Scientist: The target is CutA, a divalent-cation tolerance protein from Verrucomicrobiae. The site spans helices, strands and a loop, and the binder is an antibody Fv, numbered sequentially along each chain.

Target sequence: MEEASDYSIVWVTAPDLKVAHDLVKEVLALHLAACAKIIPGIESHYWWQSQLESASECQIVFKTRKALMAALGEVIQAHHPYEVPECVSVAMQAGLPSYLQWIDQETDQSPTNA

Starting Fv: VH: EVQLVQSGAEVKKPGESLKISCKGSGYTSTKYWIGWVRQMPGKGLEWMGIIHIGLGSTRYSPSFQGQVTISADKSITTAYLQWSSLKASDTAMYYCARTSGGFYQPYYYWGQGTLVTVSS VL: DIVMTQTPLSSPVTLGQPASISCRSSQSLDEPSRPYVLSWLQQRPGQPPRLLIYKISTRFSGVPDRFSGSGAGTDFTLKISRVEAEDVGVYYCMQTFDLPFTFGGGTKVEIK

Backbone model:
């Protein structure tokens, strides 16, 4: 395993699969993450306007380069239906070298046209 | 003051192309969405689609997907609505409108409209 | 697609009297974390639409307090407490809960 300090895992919650698919499609189309995992059927419990609420939601997990987190966050803000969307990151400690290289390749921001 | 200024009225023949514009002023940010809304003569409002000025991301109503192209030039804060081949049924008033931030937000500001008339 | 149904289609009113406009969605728009689900627009004769109410009940800047919005679930209402001559026009509800975004068919308010 190679040290992965330049990479991040980003957690985003969506209200349903339709929104989750829309967010994932946009982020991946812009190459701001190498992949996304969607975990449907999560049960969320949270405080909202002084009341304890619950909801069935989806959890999205992106893998990307640390340098792209700000741009990824802007895309989530622009496309998310929530007033206060969950979009938080966790630093990647280590990864297989070929996997990290694949993340670099799939998040390459170099222009494809001039 | 935030303003959206649209290009002038157009009179076209079927089969011609057209590109109309919506220019924002009174702000410099590109972190917002511009939506396009059609109003056929004597009819209600129809949501056509939306574009993020800074990102270039688009969403289309299924009724307009493939029928029009929505684009932007963020360097001049301008959104565009474009037809490759106009039909008489495209005769309508076209409005642009701006959100603030995300595209689920309301349309806070509206352009004056562009009347497009397509007749032989 | 979420269908928004407005009633009445036409609302002739006497100056100074109240008007009430109903908007019904084909599915519930209730979601605790989604405040931007329903807006009301006004279109005066020969003018572009303008925003009156957003978040169901929040008046936009510069909108007189005679305009109020309410509702939940599938049923939403715009009220004008005392209709003035400048309130003549067509009123639309708009949902931004789910794509594609949709408008109600419009309600024409006119002075009789």
């Amino acid at each position: 395993m190679e040290e992965a300090s330049d990479y991040s895992i980003v957690w985003v919650t969506a209200p349903d699969l339709k929104v989750a698919h829309d967010l994932v499609k946009e982020v991946l189309a812009l190459h701001l993450a190498a992949c996304a995992k969607i975990i449907p059927g999560i049960e969320s419990h949270y405080w909202w306007q002084s009341q304890l609420e619950s909801a069935s939601e989806c959890q999205i997990v992106f893998k990307t380069r640390k340098a792209l987190m700000a741009a990824l966050g802007e895309v989530i803000q622009a496309h998310h239906p929530y007033e206060v969307p969950e979009c938080v990151s966790v630093a990647m400690q280590a990864g297989l070298p070929s996997y990290l290289q694949w993340i670099d390749q799939e998040t390459d921001q170099s222009p494809t046209n001039a | 003051e935030v303003q959206l200024v649209q290009s002038g009225a157009e009179v076209k023949k079927p089969g011609e192309s057209l590109k109309i514009s919506c220019k924002g002023s009174g702000y410099t940010s590109t972190k917002y969405w511009i939506g396009w809304v059609r109003q056929m003569p004597g009819k209600g409002l129809e949501w056509m689609g939306i574009i993020h000025i800074g990102l270039g991301s688009t969403r289309y109503s299924p009724s307009f997907q493939g029928q029009v192209t929505i684009s932007a030039d963020k360097s001049i804060t301008t959104a565009y609505l474009q037809w490759s081949s106009l039909k008489a049924s495209d005769t309508a008033m076209y409005y642009c409108a701006r959100t603030s931030g995300g595209f689920y937000q309301p349309y806070y500001y509206w352009g004056q409209g562009t009347l497009v008339t397509v007749s032989s | 697609d979420i269908v928004m149904t407005q009633t009445p289609l036409s609302s002739p009113v006497t100056l100074g009297q109240p008007a009430s406009i109903s908007c019904r969605s084909s599915q519930s728009l209730d979601e605790p974390s989604r405040p931007y689900v329903l807006s009301w627009l006004q279109q005066r004769p020969g003018q572009p639409p303008r925003l009156l109410i957003y978040k169901i009940s929040t008046r936009f800047s510069g909108v007189p307090d005679r305009f109020s919005g309410s509702g939940a679930g599938t049923d939403f209402t715009l009220k004008i407490s005392r209709v003035e001559a400048e309130d003549v026009g067509v009123y639309y509800c708009m949902q931004t809960f789910d794509l594609p975004f949709t408008f109600g068919g419009g309600t024409k308010v006119e002075i009789k």

How do they meet?

Colleague: Every structure and binding effect here is computed, not measured. The heavy chain covers CutA's helical residues D22, E26, E74, V75, A78 and H79 and reaches the adjoining loop. The light chain meets that loop at P81 to E83, along with P15, D16, K18 and W48.

Scientist: What happens with heavy-chain G102L and F103V plus light-chain R34S?

Colleague: G102 grazes CutA's Q77 and A78, while F103 makes a backbone hydrogen bond with A78 and rests against H79. R34 lies against CutA's P15, P81 and Y82 and salt-bridges D16. Predicted affinity falls sharply. No reliable pose emerges, and no single substitution can be blamed.

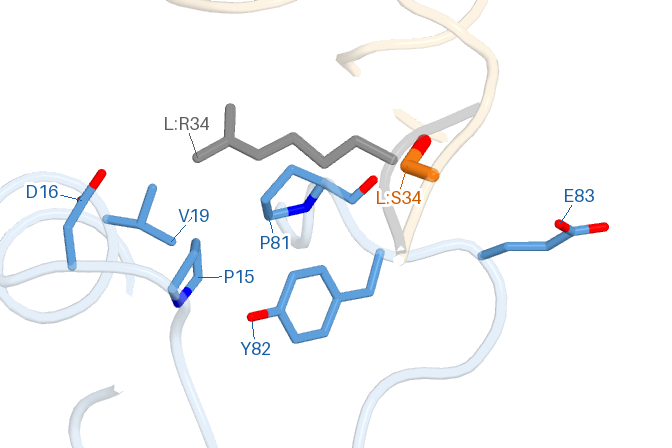
Light-chain R34S is overlaid on the earlier pose near CutA's P15, D16, P81 and Y82, with the old side chain gray, the new orange and the target blue. In every panel, a dashed line is a polar contact in that particular model; the discussion ignores those that don't recur across predictions.

Scientist: And heavy-chain G102I alone, at that glycine beside CutA's Q77 and A78?

Colleague: It is computed to be strongly unfavorable. The binder's placement becomes uncertain, but a branched, nonpolar side chain may fit poorly by the helix end, where backbone carbonyls need polar partners.

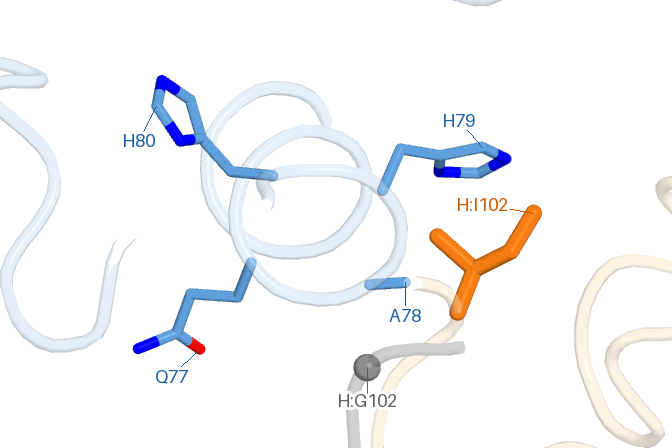
Heavy-chain G102I is overlaid on the earlier pose beside CutA's Q77 to H80.

Scientist: What about heavy-chain L55E and F103Y with light-chain S33A?

Colleague: L55 touches CutA's V75, and F103 its A78 and H79. S33 sits against CutA's Y82 and bonds backbone to backbone with E83. Predicted affinity falls steeply, with no dependable pose. Burying a charge against V75 could be costly, though that substitution isn't isolated.

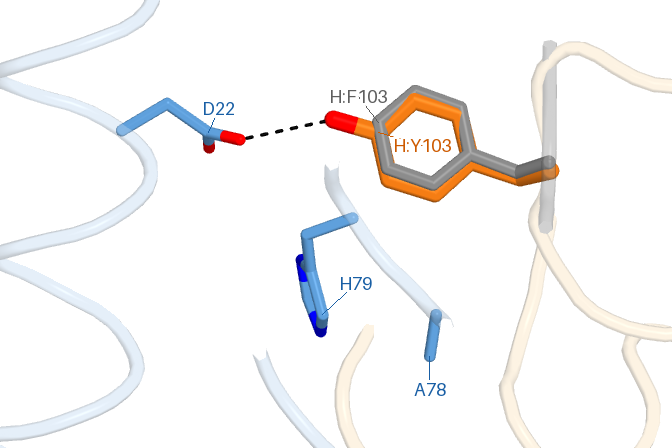
Heavy-chain F103Y appears with CutA's D22, A78 and H79.

Scientist: How do heavy-chain R59G and G101K fare?

Colleague: R59 forms salt bridges with CutA's D22 and E26, and G101 brushes A78. The pair is computed to be very unfavorable, so the start remains the best design so far. The pose is unresolved; losing both salt bridges is one plausible cause.

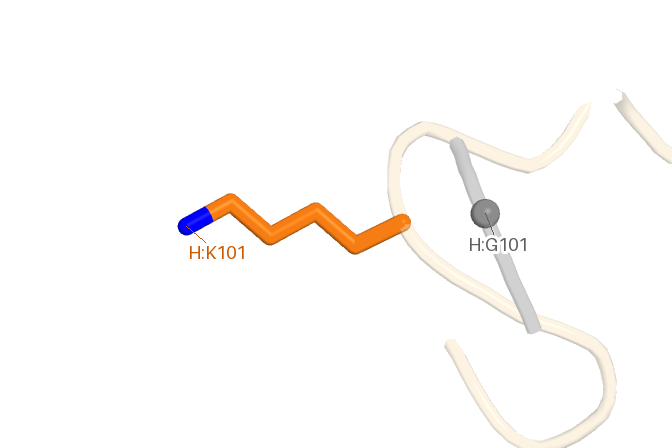
Heavy-chain G101K is overlaid on the earlier pose, with no CutA residue close enough to draw.

Scientist: What does heavy-chain F103L do, where phenylalanine bonds to CutA's A78 and leans on H79?

Colleague: Predicted affinity rises, and L103 is carried forward. Leucine keeps the backbone bond but gives up the H79 packing, so the contacts don't explain the gain.

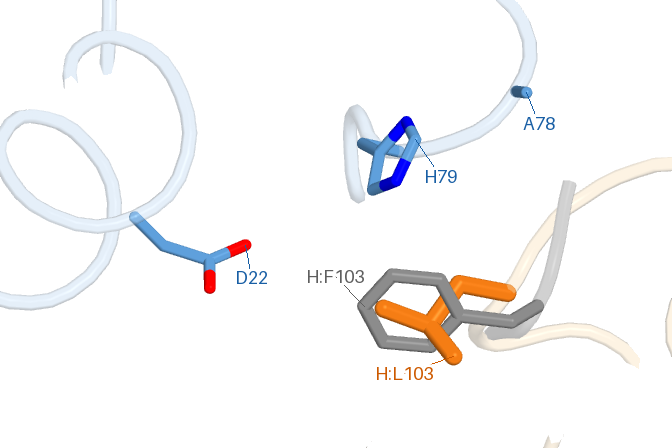
Heavy-chain F103L is shown beside CutA's D22, A78 and H79.

Scientist: Suppose heavy-chain R59Q and light-chain R34P are added?

Colleague: R59 pairs with CutA's D22 and E26, while R34 now touches P15, P81 and Y82. There is a large fall in predicted affinity and no trustworthy pose. Glutamine lacks arginine's charge, and proline may distort the binder's loop; either could contribute.

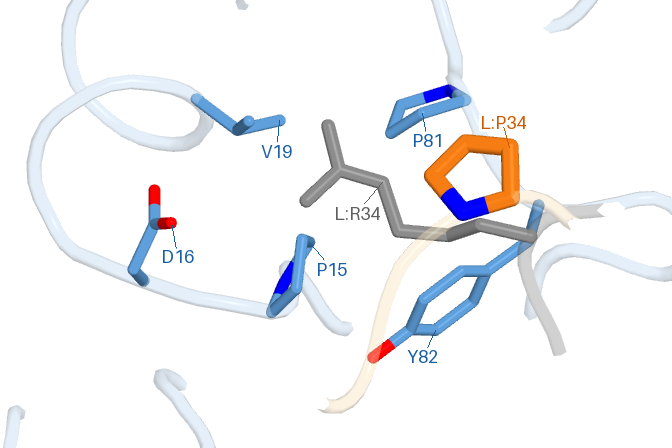
Light-chain R34P is overlaid on the earlier pose near CutA's P15, P81 and Y82.

Scientist: And heavy-chain L103I with light-chain L99S?

Colleague: Both leucines hydrogen-bond through their backbones, L103 to CutA's A78 and L99 to K18. Predicted affinity is about level, and neither substitution is kept. I103 retains its bond and adds H79 packing, S99 only skims K18, and heavy-chain R59 loses its E26 bridge. Gains and losses may cancel.

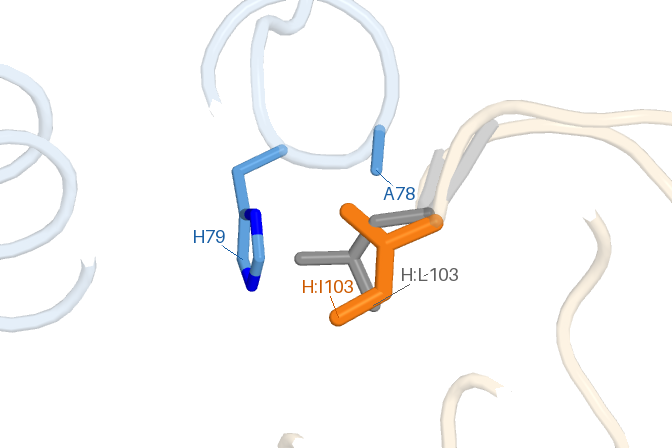
Heavy-chain L103I is drawn with CutA's A78 and H79.

Scientist: What comes of heavy-chain R59H and Y104W?

Colleague: R59 bridges CutA's D22 and E26, and Y104 rests on H80 and P81. This design is computed to be unfavorable. W104 keeps P81 and bonds to the H79 backbone, but H59 hardly reaches CutA, and light-chain S33 and L99 lose their backbone bonds. Those losses probably outweigh the new bond.

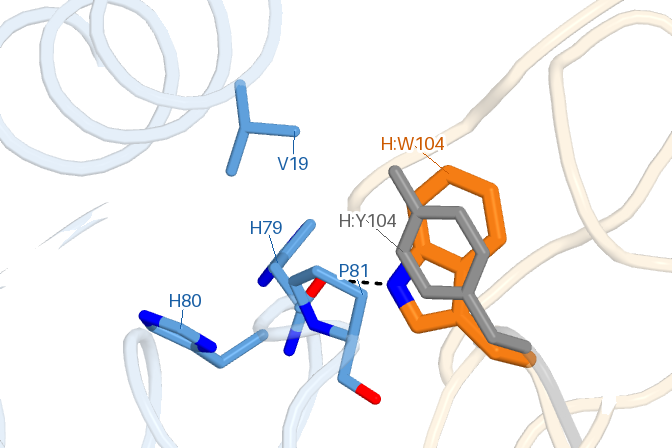
Heavy-chain Y104W appears beside CutA's H79, H80 and P81.

Scientist: What about heavy-chain W33N?

Colleague: The tryptophan covers CutA's A78 and H79 and hydrogen-bonds to the A78 backbone. Predicted affinity falls. Asparagine only grazes A78, apparently too small to replace a ring that supplies both packing and a hydrogen-bond donor.

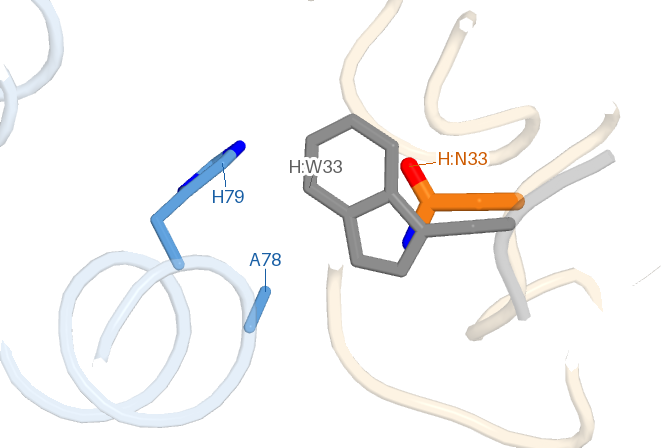
Heavy-chain W33N is shown with CutA's A78 and H79.

Scientist: And light-chain P32A, where the proline's backbone bonds to CutA's W48?

Colleague: Predicted affinity hardly moves, and proline stays. Alanine just brushes CutA's W48 and E53, suggesting that the bond contributes little.

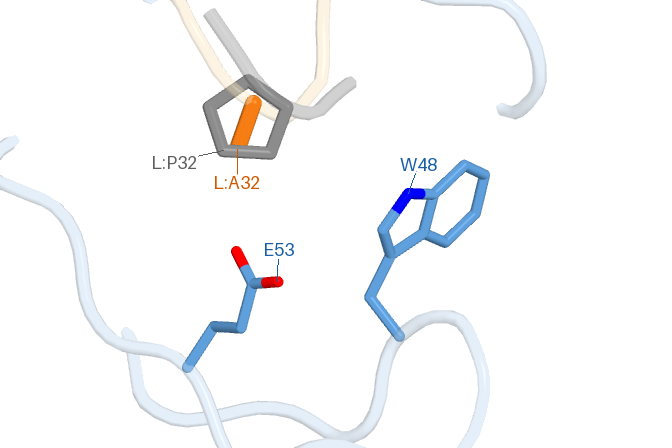
Light-chain P32A is drawn near CutA's W48 and E53.

Scientist: How about heavy-chain G102K with light-chain R34I and P35H?

Colleague: G102 skims CutA's A78, R34 lies against P15, P81 and Y82, and P35 touches E83. The combination is computed to be favorable and becomes the best design so far. K102 bonds to the backbones of CutA's Q77, Y82 and E83, I34 keeps the arginine's packing, and H35 meets W48 and bonds to E83.

Nearby, light-chain P32 and Y36 gain contacts with CutA's A55 and E83, respectively, and light-chain S33 trades its E83 bond for one to Y46. Lysine's flexible, amine-tipped chain may suit exposed carbonyls as leucine and isoleucine cannot, but its share of the gain isn't isolated.

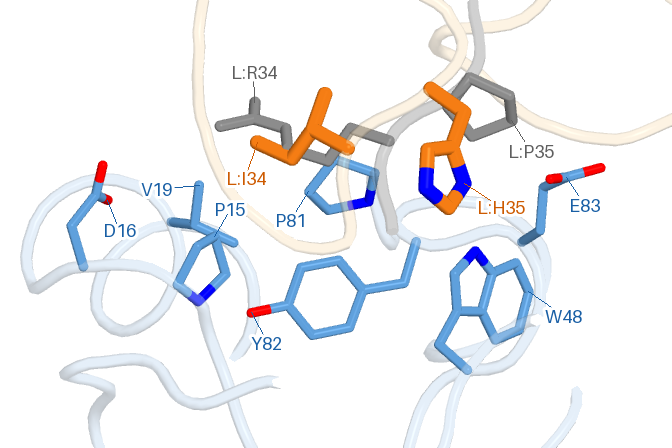
Light-chain R34I and P35H appear with CutA's P15, W48, P81, Y82 and E83.

Scientist: From there, what does light-chain E31G do to a glutamate resting on CutA's P15?

Colleague: It is computed to be roughly neutral and isn't kept. Glycine makes no lasting contact. Light-chain S33 loses CutA's Y46 and I34 loses P15 and P81, while light-chain P32 gains Y82. The loop seems able to rearrange at little cost.

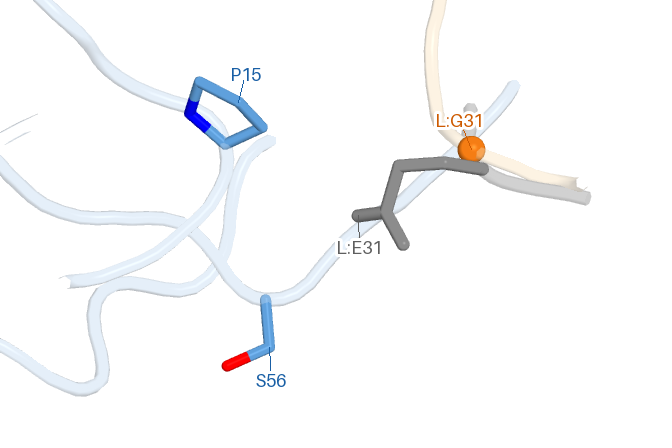
Light-chain E31G is shown near CutA's P15 and S56.

Scientist: And heavy-chain R59N alone, at the arginine paired with CutA's D22 and E26?

Colleague: Predicted affinity falls. Asparagine has no stable contact, and light-chain P32 leaves CutA's A55. As the glycine, glutamine and histidine designs also suggest, this acidic patch probably needs both length and positive charge.

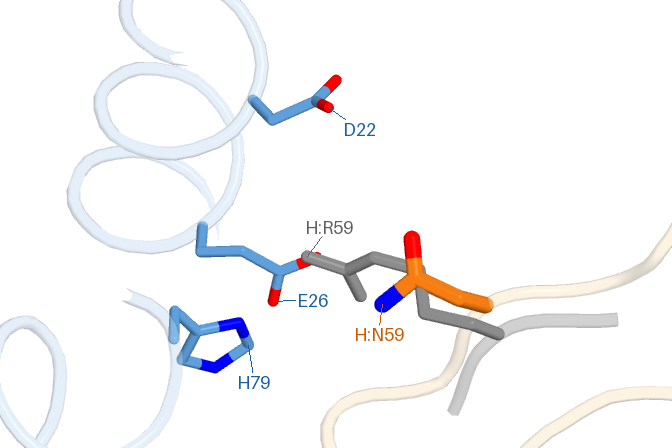
Heavy-chain R59N is drawn with CutA's D22, E26 and H79.

Scientist: What happens with heavy-chain W33S and light-chain S33L?

Colleague: W33 holds CutA's A78 and H79, while light-chain S33 bonds to Y46 and touches Y82. Together they are computed to be unfavorable. The new serine loses hold of CutA, and leucine keeps Y82 without the Y46 bond. Heavy-chain K102 and L103 gain packing on Q77 and H79, apparently too little to compensate. Tryptophan's loss likely matters, as with W33N.

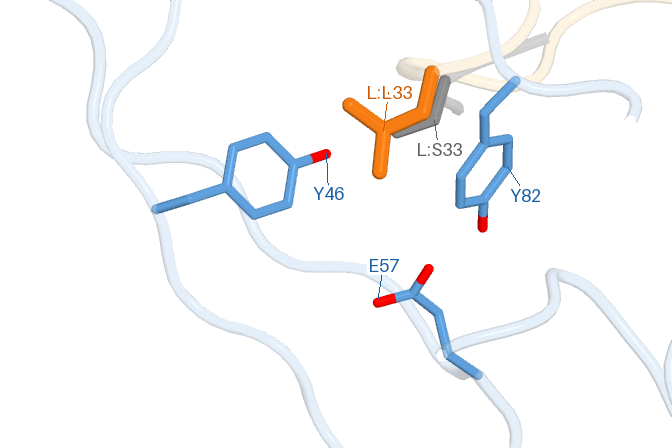
Light-chain S33L appears beside CutA's Y46, E57 and Y82.

Scientist: And heavy-chain L55Q with light-chain S33R?

Colleague: L55 rests on CutA's V75, and S33 contacts Y46 and Y82. Predicted affinity rises, and both substitutions are kept. Q55 retains V75 and bonds to H79. R33 salt-bridges CutA's E57, packs against and bonds to Y46 and Y82, and restores the E83 backbone bond. Heavy-chain R59 also gains a bond to H79, though some light-chain packing is lost. Long side chains with polar tips plausibly suit both spots, but neither earns sole credit.

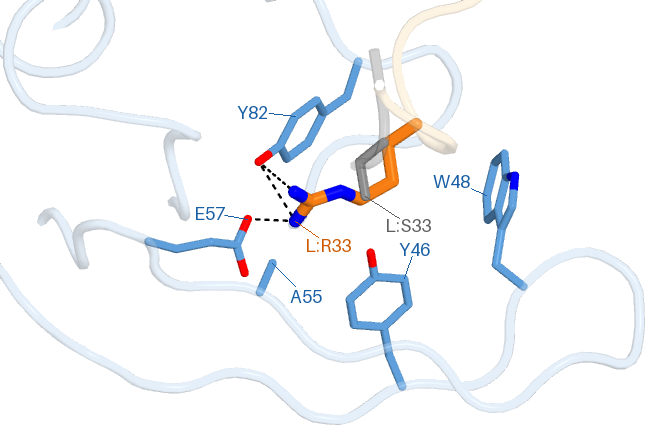
Light-chain S33R is shown among CutA's Y46, W48, E57 and Y82.

Scientist: Which design is best overall?

Colleague: The one carrying heavy-chain L55Q, G102K and F103L with light-chain S33R, R34I and P35H. Its predicted affinity is far above the start's, and its interface is modelled with confidence.

Final Fv: VH: EVQLVQSGAEVKKPGESLKISCKGSGYTSTKYWIGWVRQMPGKGLEWMGIIHIGQGSTRYSPSFQGQVTISADKSITTAYLQWSSLKASDTAMYYCARTSGKLYQPYYYWGQGTLVTVSS VL: DIVMTQTPLSSPVTLGQPASISCRSSQSLDEPRIHYVLSWLQQRPGQPPRLLIYKISTRFSGVPDRFSGSGAGTDFTLKISRVEAEDVGVYYCMQTFDLPFTFGGGTKVEIK

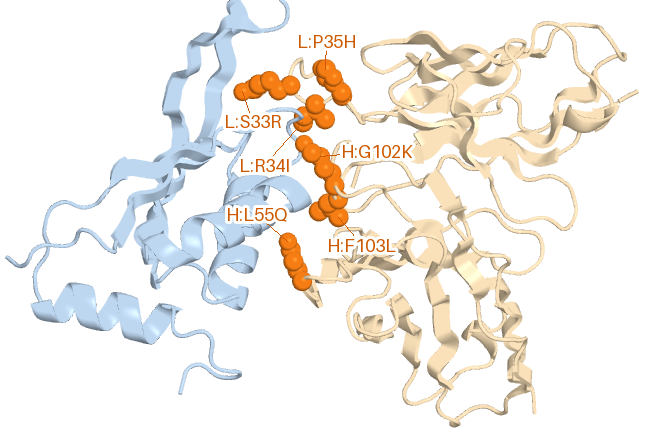
The whole final complex shows CutA in pale blue and the binder in pale orange, with side chains that differ from the start as orange spheres.

Scientist: So what does CutA want from a binder?

Colleague: On the heavy chain, the predictions favor tryptophan at 33 over CutA's A78 and H79, and arginine at 59 against D22 and E26. They prefer leucine to phenylalanine at 103, whose backbone bonds to A78, while Y104 covers H79 to P81.

Other preferences rest on combined substitutions: heavy-chain glutamine at 55 for CutA's V75 and H79, and lysine at 102 for the loop backbone. On the light chain, they are arginine at 33 for CutA's Y46, E57 and Y82, nonpolar packing at 34 for P81 and Y82, and histidine at 35 for W48 and E83.

The predictions argue against shrinking heavy-chain W33, removing the charge of heavy-chain R59, or placing a branched, nonpolar side chain at heavy-chain 102.